The surface this binder covers is largely helical, with an adjoining loop and part of a strand, and it mixes aromatic and aliphatic side chains with polar and charged ones. It belongs to a helix-turn-helix type 11 domain-containing protein from Cytophagales, and the binder is a 94-residue minibinder. All structures and binding outcomes here are computed, not measured.

Target sequence: MSKAMGGLKYFERTKYLLELIEKERTGRPRELAHKLNVSERTIYRIIEELRIHSTNEITFSEEKKSYIFK

Starting binder: HKTLKEKIKEEKAELIKEIKPILTKILKKVEKEGGVSKSDVNYMQFVLLKYFEMLSLEKIKKYKKKLVEALKNGKFNEILKELEEIVKEVEENQ

This is the structural model for those sequences.
């Protein structure tokens, strides 16, 4: 993360990702990485972090080609 | 030149300053709109839990269970009150 991606951008990016998950429109990890302007590795890390802190379970749906809230 | 300890302390202080406005904004959004989406609930939980992890406050652990239960049951007025109390306690401990 650059300095410009500090705390506010970190949480704003997380908020956007959670909105995409709720709408079931994240795309596959590679597509999501482009939407968030991060590496694919960063996507896996963010998703795992969300799973640790999420009230709802997050899984990847092959049918919807998206992460979803279960 | 600052030591590694001093750099870590300064980074924590900067993050705490950034998180408080986020919590306040979330509280205002929930109060104004009267309801929240799943993404809003999970965002609130994520921000709060990251904040607690960075601060390592032992007494906040008891609020974690209350907040999770309130979020599951959509009891947003209780969440607002608990968040206001937590913010006050965090401010006193900083």

Each mutant is made from the best binder so far, called the reference, and compared with it. The first reference is the starting design, which cannot be placed reliably on the target.

Q: Glu18 lies in the binder's first helix, with no contacts that can be assigned. What does Glu18Ser do?

A: It is predicted to be neutral. The binder's placement remains uncertain, and the reference stays.

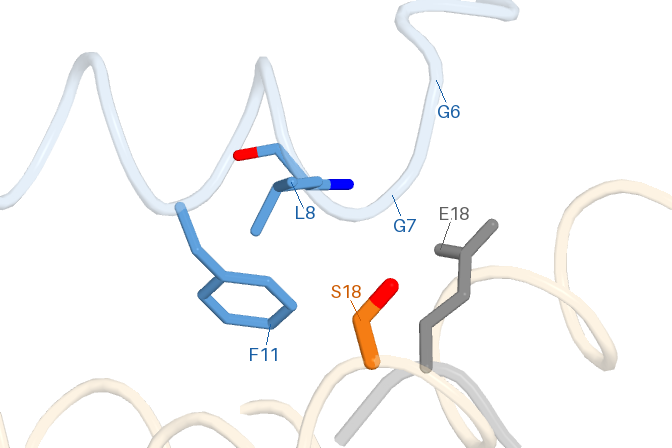
Glu18Ser with target Gly6, Gly7, Leu8 and Phe11, showing the old side chain in gray, the new one in orange and target residues in blue. Each close-up shows one of several predicted models, with close polar atoms joined by dashes; the discussion ignores those that don't recur across predictions.

Q: What about Glu18Met/Phe46Trp, which also enlarges an aromatic residue of unknown contacts in helix 2?

A: This pair is also predicted to be neutral and is dropped. Met18 lies against target Ala4 and Gly7, and Trp46 against target Tyr10, Phe11, Thr14 and Leu50, but plausible packing need not mean a better design.

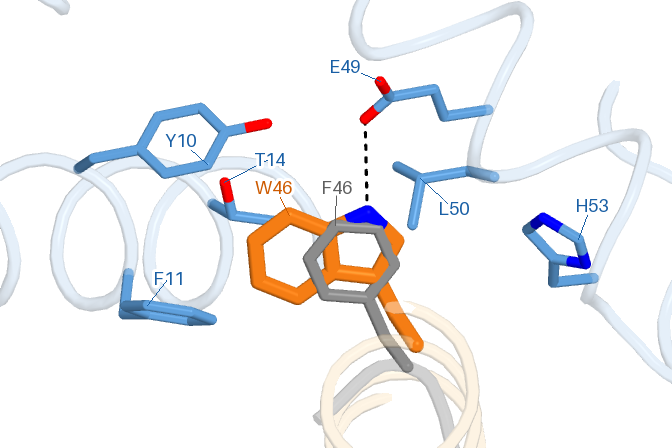
Phe46Trp with target Tyr10, Phe11, Thr14 and Leu50.

Q: Asn42Thr/Phe46Leu changes two helix 2 residues that have no established partners. How does it fare?

A: The computed effect is neutral, so the reference stands. Thr42 touches target Leu18 and hydrogen-bonds to Ser54, while Leu46 meets target Leu50 and His53.

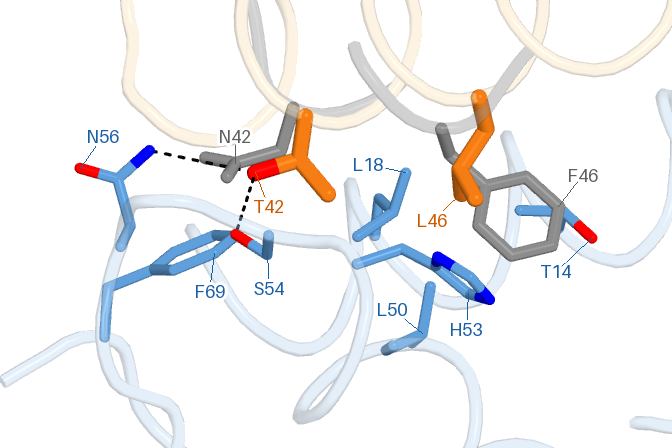
Asn42Thr/Phe46Leu with target Leu18, Leu50, His53 and Ser54.

Q: Leu15Ile moves a side-chain branch closer to the backbone in helix 1, where contacts are likewise unknown. Does it matter?

A: Binding is expected to be about the same, and the binder still has no dependable position.

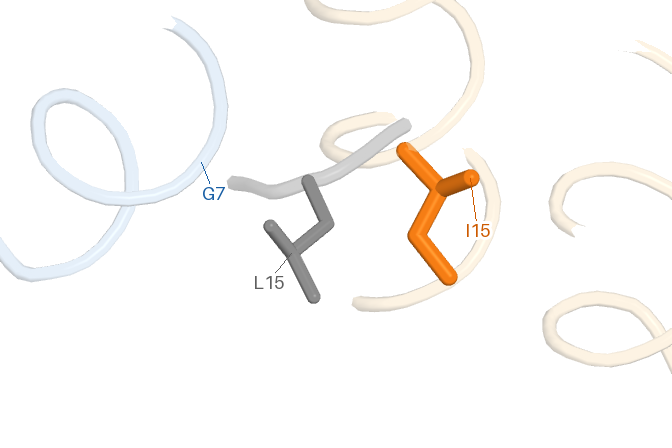
Leu15Ile with target Gly7.

Q: Gly34Lys/Asn42Glu adds a positive charge to helix 1 and a negative one to helix 2, at sites without known partners. What follows?

A: The mutant is computed to be highly favorable and becomes the reference. Glu42 rests against target Leu18, Ser54, Thr55, Asn56 and Phe69, hydrogen-bonding to both backbone and side chains of Thr55 and Asn56. Lys34 makes no lasting target contact. The carboxylate may anchor the target loop, and replacing glycine may steady the binder's helix, but neither mutation can be credited alone.

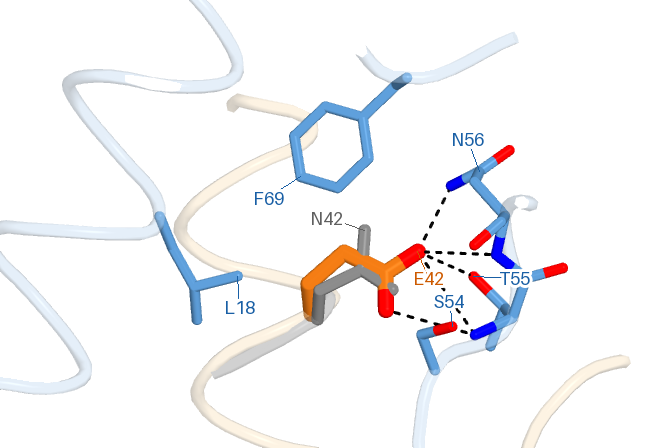
Asn42Glu with target Leu18, Ser54, Thr55, Asn56 and Phe69.

Q: Gln45, in helix 2, hydrogen-bonds to the backbone of target His53 and leans on Thr55. What happens with Gln45Ser?

A: This is expected to be a stronger binder, and it is carried forward. Ser45 keeps the backbone bond and gives up the Thr55 contact. A shorter side chain probably makes the same bond with less crowding and less flexibility to lose.

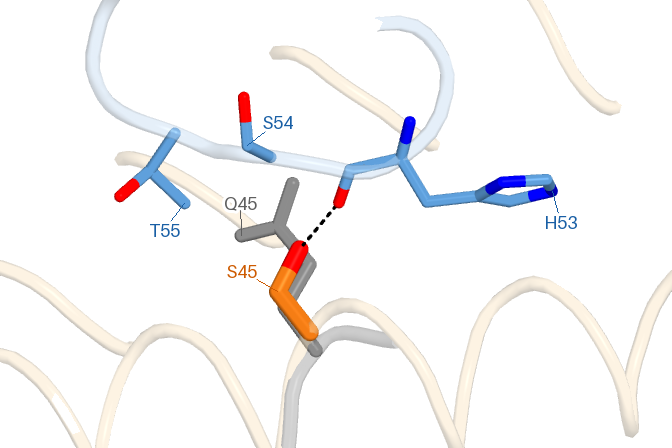
Gln45Ser with target His53, Ser54 and Thr55.

Q: In helix 2, Lys38 touches target Phe69 and bonds through its backbone to target Glu22, while Glu42 holds the target loop. What does Lys38Ile/Glu42Gly do?

A: It is predicted to be strongly deleterious. The binder sits differently, and neither new residue keeps steady contact with the target. Losing the loop hydrogen bonds is a likely cause, although glycine may also weaken the helix and the effect of Ile38 is not isolated.

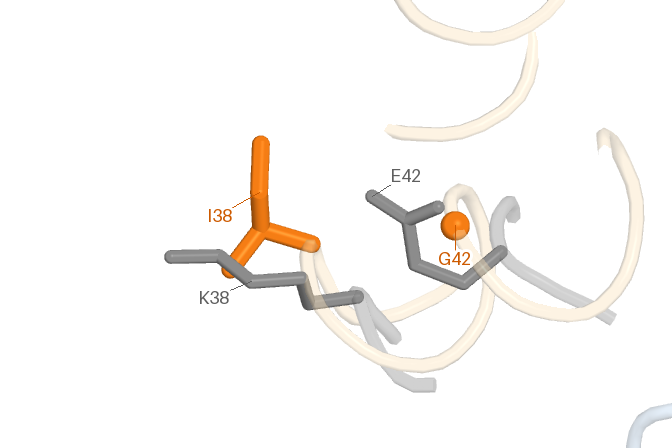
Lys38Ile/Glu42Gly, with the old binder laid onto the new pose.

Q: Glu42Lys reverses the charge facing target Thr55 and Asn56. How does the interface respond?

A: The change is computed to be unfavorable. Lys42 forms a salt bridge with target Glu22 and touches Phe69, but leaves the loop. The binder shifts, its Lys28 loses a bond to target Asn56, and its Lys38 loses Glu22 and Phe69. Lysine's side chain cannot accept hydrogen bonds, which this loop appears to call for.

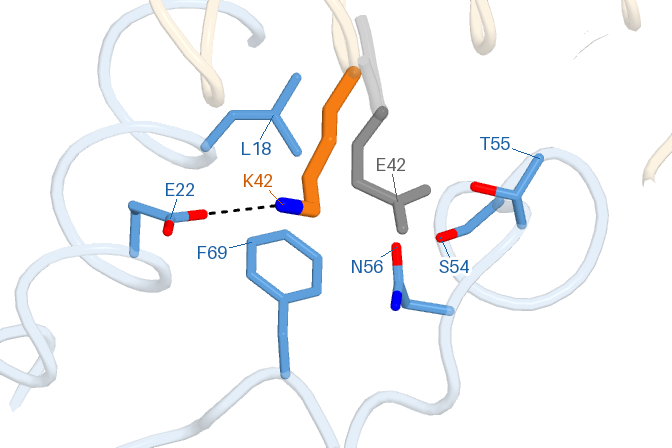
Glu42Lys with target Glu22, Thr55, Asn56 and Phe69.

Q: Tyr43, in helix 2, lies against target Phe11, Lys15 and Leu18. What comes of exchanging its ring in Tyr43His?

A: A much weaker binder is expected. His43 retains Phe11 and Lys15 but no longer reaches Leu18, suggesting that a smaller, more polar ring covers this largely hydrophobic patch poorly.

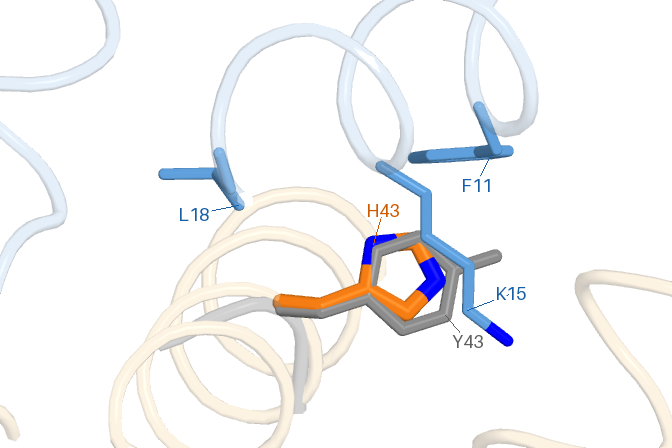
Tyr43His with target Phe11, Lys15 and Leu18.

Q: Ser39 contacts target Leu18, Glu19 and Glu22, hydrogen-bonding to the last, while Tyr51, also in helix 2, has no regular target partner. What about Ser39Ala/Tyr51Met?

A: The pair is predicted to be neutral and is not kept. Ala39 has the same neighbors without the hydrogen bonds, and Met51 stays off the target. Fit may matter more than the hydroxyl at 39, unless the mutations offset each other.

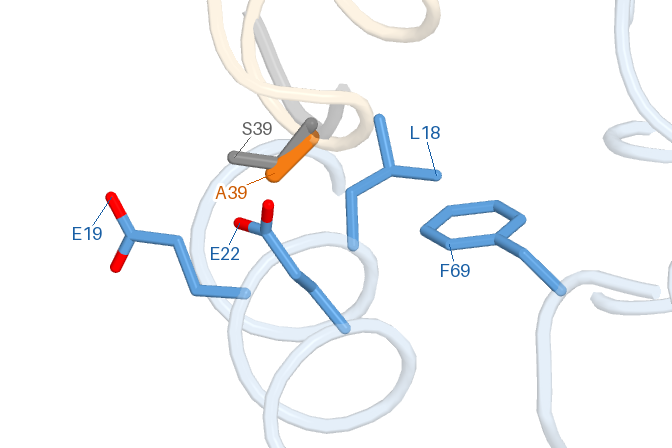
Ser39Ala with target Leu18, Glu19, Glu22 and Phe69.

Q: Ser45 bonds to the backbone of target His53. What does the long, charged side chain of Ser45Arg bring?

A: The computed result is highly unfavorable. Arg45 keeps that bond and adds packing against target His53 and Ser54, and binder Ser37 gains a bond to target Glu22. However, binder Lys20 loses its bond to the target Ile52 backbone, Glu42 its bond to the target Thr55 side chain, and Phe46 its contact with target His53. Bulk here seems to disturb the surrounding interface.

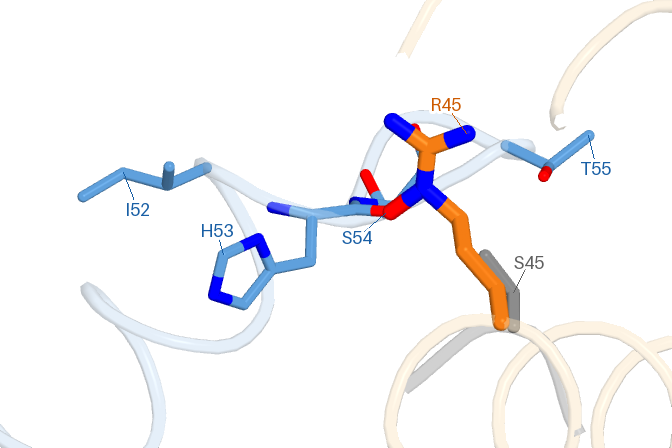
Ser45Arg with target Ile52, His53, Ser54 and Thr55.

Q: Lys38 sits against target Phe69, its backbone bonded to target Glu22. How does Lys38Leu fare?

A: It is predicted to be beneficial and becomes the reference. Leu38 preserves both interactions and also packs against Glu22, though binder Ser39 loses its backbone bond to that residue and Glu42 its packing against target Asn56. A compact hydrophobic side chain probably suits the Phe69 ring better than a flexible, charged one.

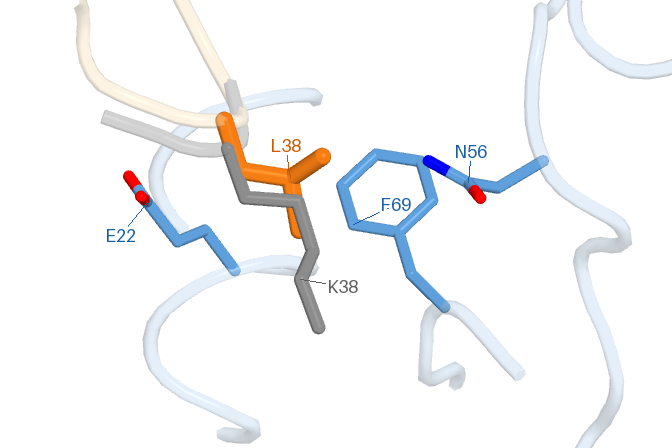
Lys38Leu with target Glu22, Asn56 and Phe69.

Q: Tyr63, in helix 3, has no persistent contact with the target. What is the effect of Tyr63His?

A: The mutation is predicted to be strongly deleterious. His63 also stays off the target, and binder Ser39 regains its backbone bond to target Glu22, so the contacts do not explain the result. Tyrosine may support the binder's own fold.

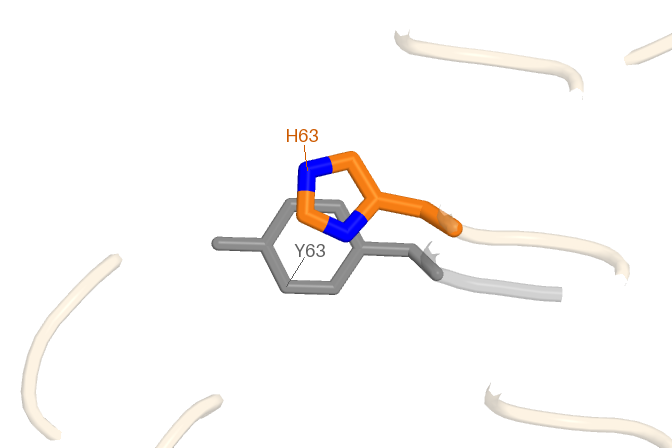
Tyr63His, with no target residue near enough to draw.

Q: His1, at the binder's N-terminus, also lacks a steady target partner. What does His1Glu do?

A: The prediction is neutral, and the reference is unchanged. Glu1 finds no partner either.

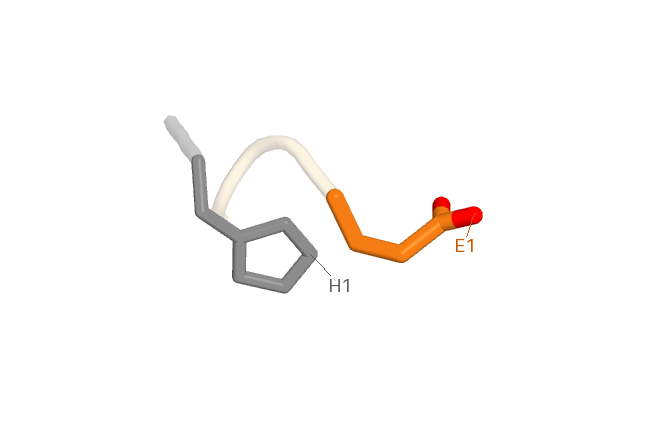
His1Glu, with the old binder laid onto the new pose.

Q: Leu27, in helix 1, only grazes target Thr55. What happens when Leu27Tyr enlarges it?

A: The mutant is expected to be a weaker binder. Tyr27 makes no stable target contact, and neighboring Lys28 loses target Thr55 and Asn56. Binder Lys20 gains contacts with target Arg51 and Ser54, and Ser39 a backbone bond to target Glu22, but these apparently do not compensate. The ring may nudge helix 1 out of position.

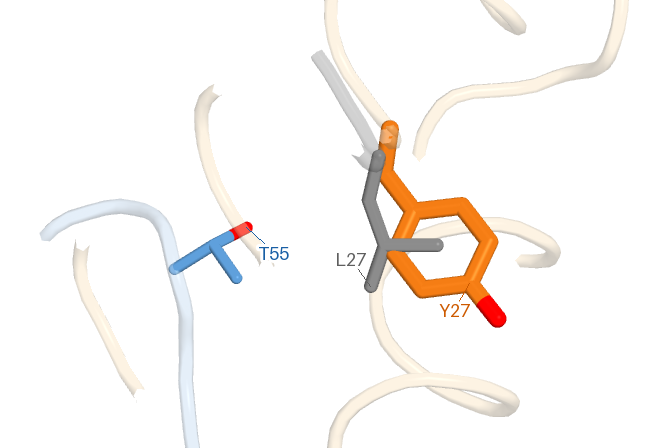
Leu27Tyr with target Thr55.

Q: Glu42 hydrogen-bonds to target Thr55 and Asn56 and also touches Leu18, Ser54 and Phe69. What if Glu42Asn restores the starting residue?

A: The reversal is predicted to be neutral, so Glu42 stays. Asn42 bonds to the same loop residues, while binder Leu27 and Val41 settle against target Thr55 and Lys20 bonds to the target Arg51 backbone. In this background, hydrogen bonding seems to matter more than negative charge, which cautions against crediting the earlier gain to Glu42 alone.

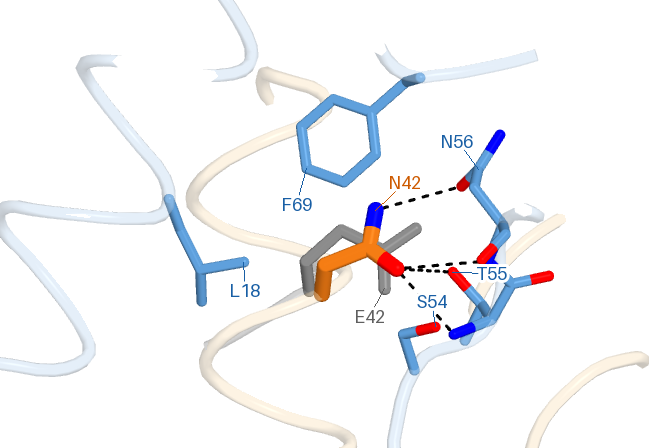
Glu42Asn with target Leu18, Ser54, Thr55, Asn56 and Phe69.

The best design overall carries Gly34Lys/Lys38Leu/Asn42Glu/Gln45Ser. It has a confidently modelled interface and is expected to be a much stronger binder than the start.

Final binder: HKTLKEKIKEEKAELIKEIKPILTKILKKVEKEKGVSLSDVEYMSFVLLKYFEMLSLEKIKKYKKKLVEALKNGKFNEILKELEEIVKEVEENQ

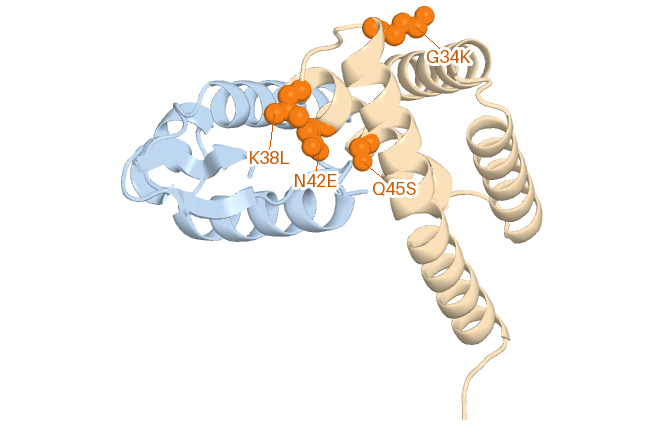
The final complex, with the target in pale blue, the binder in pale orange and side chains that differ from the start as orange spheres.

Against this target, the predictions favor an interface carried by the binder's second helix. They prefer leucine at 38 beside target Phe69, a hydrogen-bond acceptor such as glutamate or asparagine at 42 for target Thr55 and Asn56, tyrosine at 43 over target Phe11 and Leu18, and a small hydrogen-bond donor at 45 for the target His53 backbone. Serine or alanine appears to serve at 39.

In the final model, binder Phe46 also covers the patch around target Tyr10, Phe11 and Leu50, and binder Lys50 pairs with target Glu49. From helix 1, Lys20, Thr24 and Lys28 line the target loop. None of these residues is tested by a mutation of its own in isolation.

The predictions disfavor lysine and probably glycine at 42, arginine's bulk at 45, tyrosine at 27, and histidine at 43 or 63. They suggest judging each new contact by what it displaces, and taking care even with residues that do not touch the target.